# Minibinder substitutions against an enoyl-CoA hydratase/isomerase family protein

The starting design was a 63-residue minibinder with two strands and a helix. It had no reliably modelled position on its target, an enoyl-CoA hydratase/isomerase family protein from Pseudonocardiaceae. All structures and binding effects here were computed rather than measured, and may be mistaken.

Target sequence: MLDLEERDGVAVIHLHGRGHNRLDTQLLWRLAAAMEFVGPSRPVVLTGHRATFAIGAEVAPPGAGDLLAAQDTALRAVSGHPAPVIAAVNGDAIDTGFALAAAADFRLMERGLIGTVFSPRGAAPLSAAARELVHSAFVRCGVPTPSGALAFTAAEVESAGFVERPRRVAHLLDEAVRHARGIVRIPQQA

Starting binder sequence: MRRLRRARLETELRLRRDGGRWRRFRFRVEVEAPEDASSVDISSELHKLKVKAFKDLRRIFLR

This is the structural model for those sequences.
Amino acid sequence: MLDLEERDGVAVIHLHGRGHNRLDTQLLWRLAAAMEFVGPSRPVVLTGHRATFAIGAEVAPPGAGDLLAAQDTALRAVSGHPAPVIAAVNGDAIDTGFALAAAADFRLMERGLIGTVFSPRGAAPLSAAARELVHSAFVRCGVPTPSGALAFTAAEVESAGFVERPRRVAHLLDEAVRHARGIVRIPQQA
Amino acid sequence: MRRLRRARLETELRLRRDGGRWRRFRFRVEVEAPEDASSVDISSELHKLKVKAFKDLRRIFLR
Repeated sequence: MLDLEERDGVAVIHLHGRGHNRLDTQLLWRLAAAMEFVGPSRPVVLTGHRATFAIGAEVAPPGAGDLLAAQDTALRAVSGHPAPVIAAVNGDAIDTGFALAAAADFRLMERGLIGTVFSPRGAAPLSAAARELVHSAFVRCGVPTPSGALAFTAAEVESAGFVERPRRVAHLLDEAVRHARGIVRIPQQA
Repeated sequence: MRRLRRARLETELRLRRDGGRWRRFRFRVEVEAPEDASSVDISSELHKLKVKAFKDLRRIFLR
């Protein structure tokens, strides 16, 4: 499920996926549609639910192709959004969730792990767009060729400059909304 | 002769503005496609219809 609210001209998208906020095929199609609903001029804040920003989903019927198509569509909608996109990373951002956080223009990370993992139960596959975003994120984190699965704490990726931390932990969403509004104002100072 | 099948999707969107009441909107979209159409192609067509329905809702909701 996906909830959308407007706060002070900013569209806040809440991801409420199954299984601790897995980015399954249906949630990804809903996200892609929500980005179109928001429209090209509105800044966006993406955030997760409870202790998870977003994590990868296992392949389910009808198959991997459907999941990969949904990933490409949703991730390209986020990365190509003409107005600012802020990821309010409330918790774990793993695999497709790492790609989603990387697709935003700015990341404000409260807690959790961000990166890739491999699961013996069938790791979540990554589409072409997701792999490109993950690779670019690893480059920005100073690890352009990880030798395997690699996840970071918020402190580690802050040190790399990939995310910033909220000044007050309980105010992640409010700060993300303020950043989204401020980014719209920053070009006027040039 | 190609046979057609119907593929449908029910979806929903929950919206609110500036701390107001959550409103739920439910959508049913349907396409006819050849029986041999891939599930990816069908999902893509259903997505296009979903986007159109959301844009129509945006005009109504944001008035």

## 1. Glu12Gln + Leu15Gly

Glu12Gln + Leu15Gly was predicted to be harmful relative to the starting design. Neither design settled convincingly on the target, so contacts could not explain this. Both positions lay in the binder's first strand, which a flexible glycine may have destabilised.

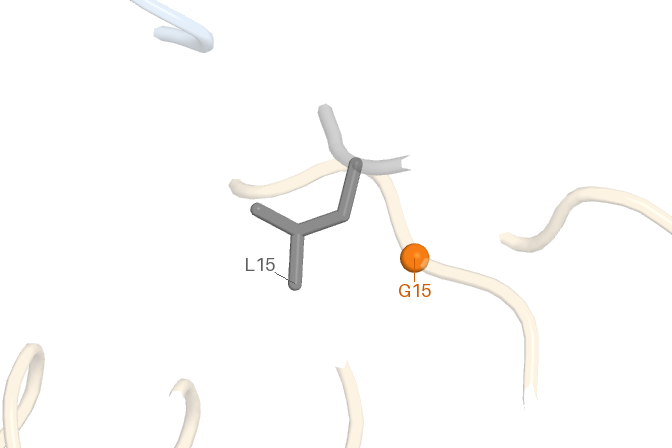
Leu15Gly with the old binder laid onto the new pose, old side chain gray and new orange; target residues, otherwise blue, are too distant to appear. Each close-up shows one of several predicted models, with close polar atoms joined by dashes; the text follows the consensus of the predictions, so the two can differ.

## 2. Trp22Met + His47Gln

Trp22Met + His47Gln underperformed the starting design in silico. It removed aromatic rings from a binder loop and the helix, but placement remained uncertain, leaving no contacts to compare.

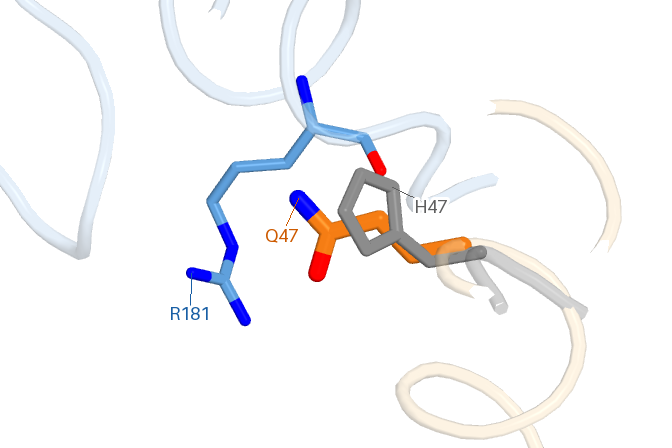
His47Gln with target Arg181, the old binder laid onto the new pose.

## 3. Arg24His + Lys50Arg

Arg24His + Lys50Arg was predicted to be beneficial and became the current lead. A defined pose emerged, in which Arg50 on the binder helix hydrogen-bonded to target Gln26 and lay against target Trp29 and Ala33. Arginine's flat, hydrogen-bonding tip may have suited this partly aromatic patch. Binder His24, in the second strand, made no lasting contact, though the two effects were not separated.

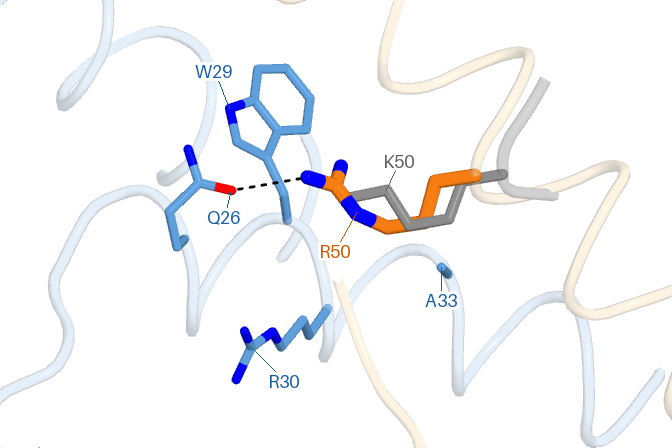
Lys50Arg with target Gln26, Trp29, Arg30 and Ala33.

## 4. Leu13Ile + Arg58Lys

With Leu13Ile + Arg58Lys, the binder was predicted to bind much more weakly than the current lead. Its strand residue Leu13 and helix residue Arg58 had both rested on target Phe37, and the arginine had hydrogen-bonded to that residue's backbone. The variant lost its defined pose, suggesting that even conservative changes could upset the fit there.

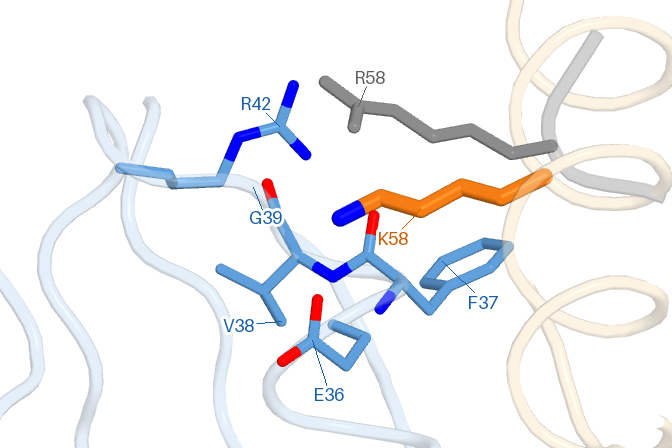
Arg58Lys laid onto the earlier pose, with target Glu36, Phe37, Val38, Gly39 and Arg42.

## 5. Ala7Val + Ser44Phe

Ala7Val + Ser44Phe outperformed the current lead in silico and replaced it. On the binder helix, Ser44 had made no stable contact, whereas Phe44 reached target Trp29 and Ala69, plausibly covering nonpolar surface that serine could not. Binder position 7 stayed off the interface. Elsewhere, binder Phe54 gained contact with target Ala34, and binder Ser39 left target Pro62.

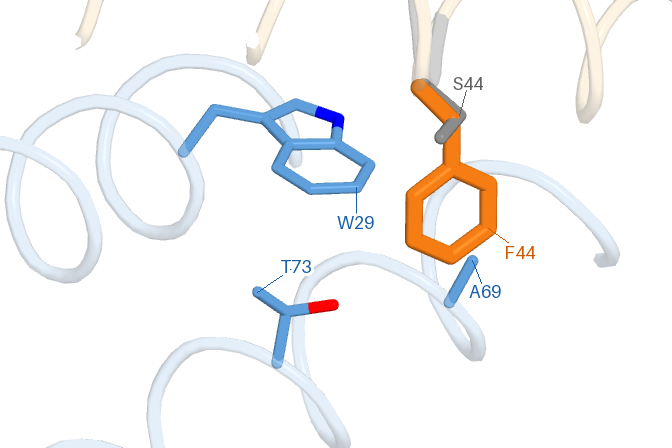
Ser44Phe with target Trp29, Ala69 and Thr73.

## 6. Ser43Leu + Phe54Ile

Ser43Leu + Phe54Ile was predicted to be strongly deleterious, and the binder could no longer be placed reliably. On its helix, Ser43 had touched target Trp29, while Phe54 had covered target Ala33, Ala34 and Phe37. Leucine may have crowded the tryptophan, or isoleucine may have been a poor replacement for the broad ring.

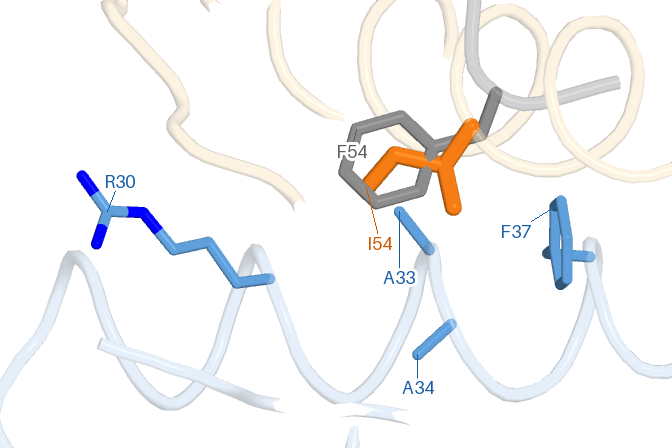
Phe54Ile laid onto the earlier pose, with target Arg30, Ala33, Ala34 and Phe37.

## 7. Val29Leu + Leu49Ala

Val29Leu + Leu49Ala was predicted to be helpful and was carried forward. Neither position, in the binder's second strand and helix respectively, engaged the target before or after. Binder Ser39 regained target Pro62, but binder Arg50 approached the similarly charged target Arg30. Binder Leu13, Arg17 and Asp18 lost interactions with target Phe37, Glu6 and Asp8 respectively. These contacts did not explain the gain, which may have arisen within the binder's own fold.

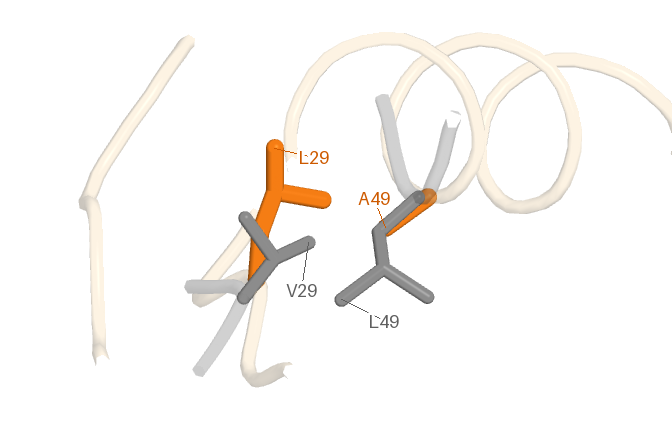
Val29Leu + Leu49Ala, with no target residue near enough to draw.

## 8. Glu12Pro + Asp18Leu + Val51Thr

Glu12Pro + Asp18Leu + Val51Thr underperformed badly in silico and gave no dependable pose. Binder Glu12 had touched target Met1, binder Asp18 had shared a backbone hydrogen bond with target Glu6, and binder Val51 had met target Ala33 and Glu36. Proline lacks a backbone NH and may have disrupted the first strand, although the loop and helix substitutions could also have contributed.

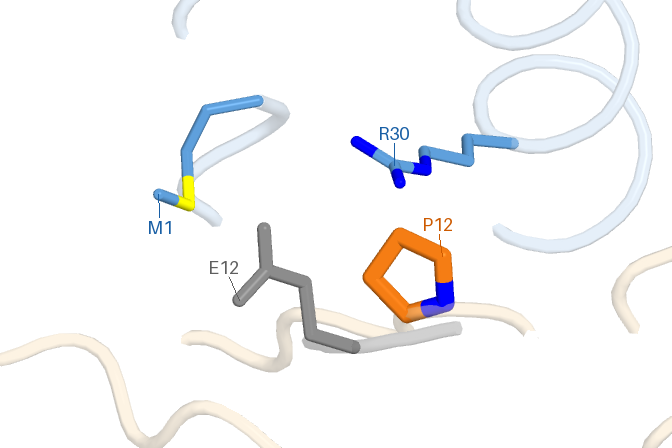
Glu12Pro laid onto the earlier pose, with target Met1 and Arg30.

## 9. Thr11Glu + Phe44Tyr + Phe54Val

For Thr11Glu + Phe44Tyr + Phe54Val, much weaker binding was predicted, with no clear placement. Binder Thr11 had only grazed target Arg30, while Phe44 had contacted target Trp29 and Ala69, and Phe54 target Ala33 and Phe37. Adding a hydroxyl to one binder ring and removing the other may have spoiled this nonpolar packing.

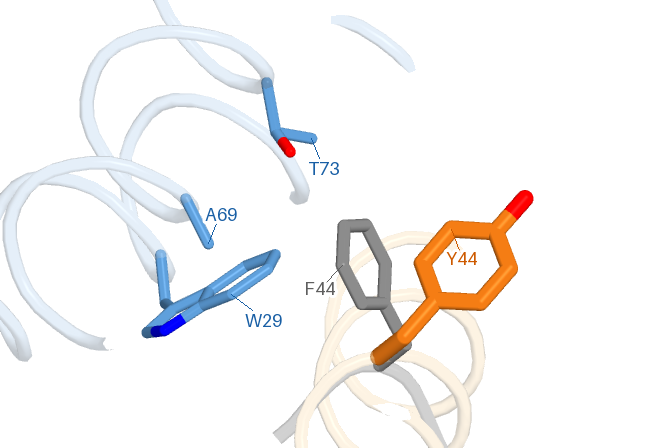
Phe44Tyr laid onto the earlier pose, with target Trp29, Ala69 and Thr73.

## 10. Leu15Asn + Phe44Met

Leu15Asn + Phe44Met was predicted to be very harmful. Binder position 15 traded packing against target Leu4 and Phe37 for a hydrogen bond to the Leu4 backbone. Binder Met44 kept target Trp29 but missed target Ala69. The lost hydrophobic contact probably outweighed the polar gains, which included a salt bridge from binder Arg17 to target Glu6.

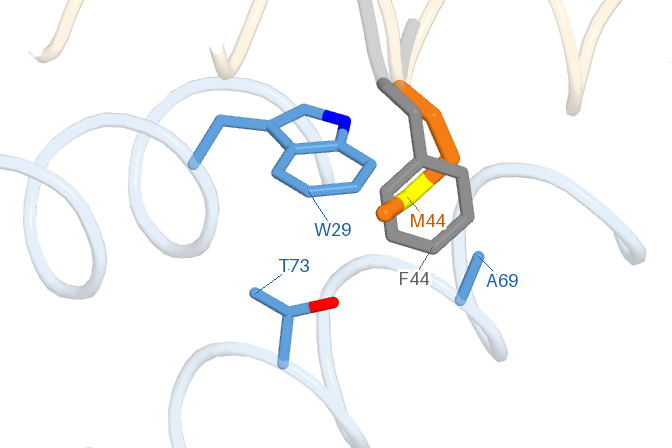
Phe44Met with target Trp29, Ala69 and Thr73.

## 11. His47Tyr + Arg58Asn + Phe61Lys

His47Tyr + Arg58Asn + Phe61Lys was predicted to be highly deleterious, and the pose became uncertain. Along the binder helix, His47 had sat against target Trp29, Ala32 and Ala33, and Arg58 had hydrogen-bonded to the backbone of target Glu36 and Phe37. Binder Phe61 had covered a patch including target Leu4 and Phe37. Extra bulk, shorter reach and a buried charge were the respective possible causes.

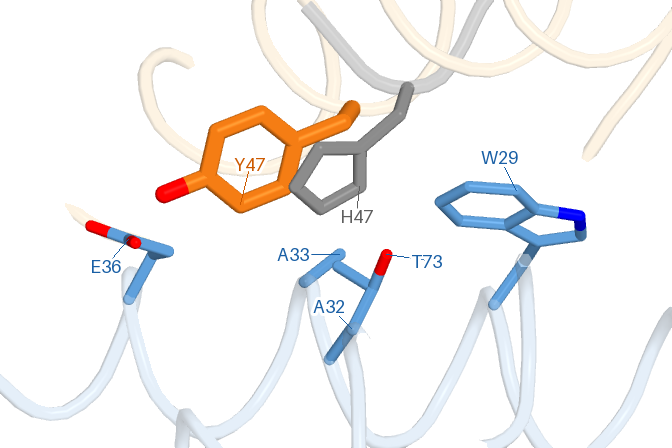
His47Tyr laid onto the earlier pose, with target Trp29, Ala32, Ala33, Glu36 and Thr73.

## 12. His47Gly + Leu62Gln

His47Gly + Leu62Gln underperformed the current lead by a wide margin in silico. Binder Gly47 merely brushed target Trp29 and lost target Ala32 and Ala33. Near the binder's end, Gln62 gave up leucine's contacts with target Val38 and Arg42. Both packing losses probably mattered, and glycine may also have loosened the helix.

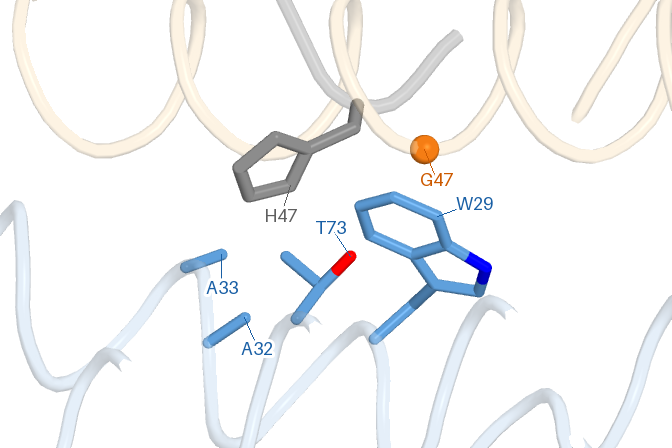
His47Gly with target Trp29, Ala32, Ala33 and Thr73.

## 13. Leu15Met + Arg17Glu + Val51Leu

The Leu15Met + Arg17Glu + Val51Leu variant was predicted to bind more weakly. Binder Met15 still met target Leu4 and Phe37, and binder Leu51 still met target Ala33 and Glu36. Binder loop position 17 stayed at the fringe of target Glu6, where its new negative charge may have been unfavourable. Binder Arg50 also lost its hydrogen bond to target Gln26, but no single cause stood out.

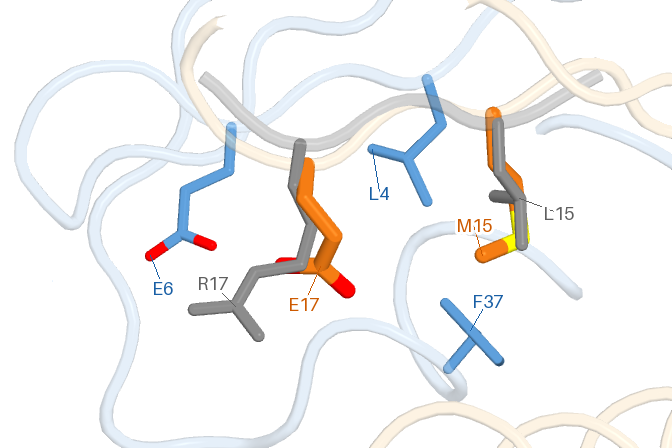
Leu15Met + Arg17Glu with target Leu4, Glu6 and Phe37.

## 14. Leu13Phe + Arg58Ser

Leu13Phe + Arg58Ser was predicted to be severely harmful. Binder Phe13, like leucine, hardly reached target Leu2. Binder Ser58 still touched target Phe37 but lost the hydrogen bonds to the backbone of target Glu36 and Phe37, presumably because serine was too short. Binder Leu15 also slipped off target Phe37.

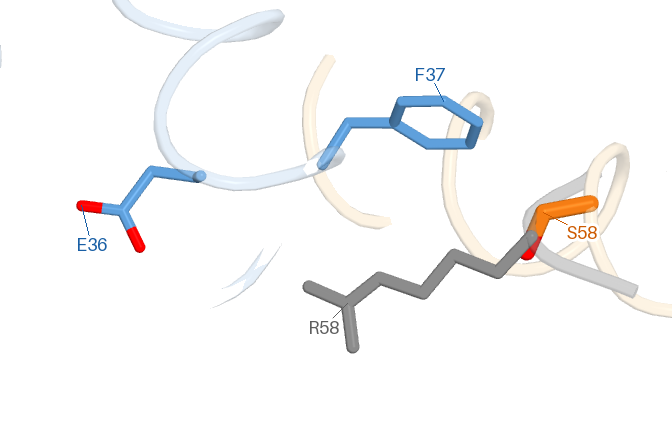
Arg58Ser with target Glu36 and Phe37.

## 15. Leu9Glu + Leu15Phe + Arg16Lys

Leu9Glu + Leu15Phe + Arg16Lys was predicted to bind more tightly and became the current lead. In the binder's first strand, Phe15 kept target Leu4 and Phe37 and added target Glu6. Binder Lys16 preserved the backbone hydrogen bonds to target Leu4 and Glu6, shedding both a salt bridge with target Glu5 and a close approach to the like-charged target Arg7. Binder Glu9 made no persistent contact, while binder Leu13 regained target Phe37. Fuller packing and less repulsion may both have helped.

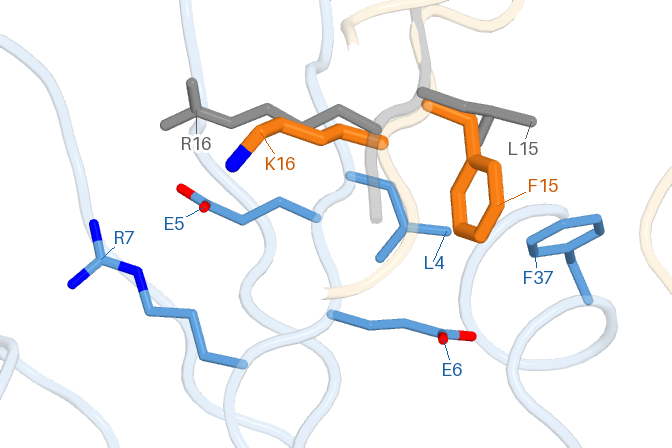
Leu15Phe + Arg16Lys with target Leu4, Glu5, Glu6, Arg7 and Phe37.

## 16. Phe15Leu + Lys16Arg + Arg58Lys

Phe15Leu + Lys16Arg + Arg58Lys greatly underperformed in silico. The two reversions removed binder position 15's contact with target Glu6 and restored position 16's salt bridge with target Glu5. Binder Lys58 lay against target Phe37 without hydrogen-bonding to its backbone. Because the drop exceeded the preceding gain, losing Arg58 probably contributed.

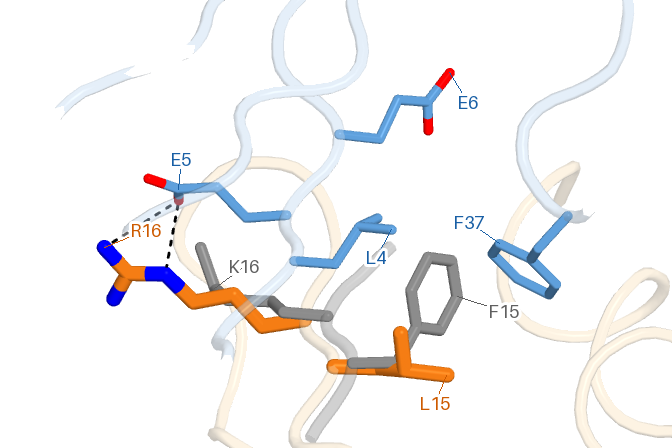
Phe15Leu + Lys16Arg with target Leu4, Glu5, Glu6 and Phe37.

## The resulting design

Variant 15 was the best overall, with a confidently modelled interface, and far outperformed the start in silico. It carried Ala7Val + Leu9Glu + Leu15Phe + Arg16Lys + Arg24His + Val29Leu + Ser44Phe + Leu49Ala + Lys50Arg.

Final binder sequence: MRRLRRVREETELRFKRDGGRWRHFRFRLEVEAPEDASSVDISFELHKARVKAFKDLRRIFLR

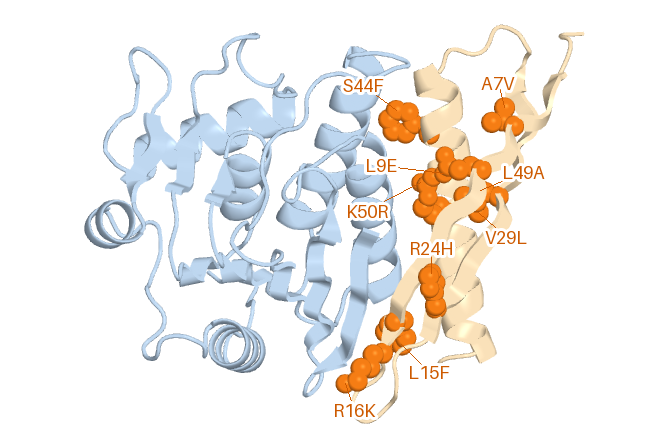
The whole final complex, target pale blue and binder pale orange, with side chains that differ from the start as orange spheres.

## What this target wants from a binder

The predictions favoured a strand and a helix converging on target Phe37. Substitutions always came in groups, so individual preferences remained inferences.

Binder positions 14, 16 and 18 paired backbone to backbone with target Leu4 and Glu6. Position 15 favoured a large hydrophobic side chain, with phenylalanine in the best design. Binder Glu12, Arg14 and Lys55 added salt bridges to target Arg30, Asp3 and Glu36 respectively.

On the binder helix, the predictions favoured Phe44 and His47 against target Trp29, Arg50 and a compact Val51 against target Ala33, and aromatic Phe54 against target Phe37. Position 58 favoured arginine, able to hydrogen-bond to the target backbone: every variant replacing it fared far worse, even with lysine.

The predictions argued against glycine or proline in the contacting strand and helix, a polar residue at binder position 15, tyrosine or methionine at 44, smaller aliphatic residues at 54, and polar replacements for binder Phe61 and Leu62.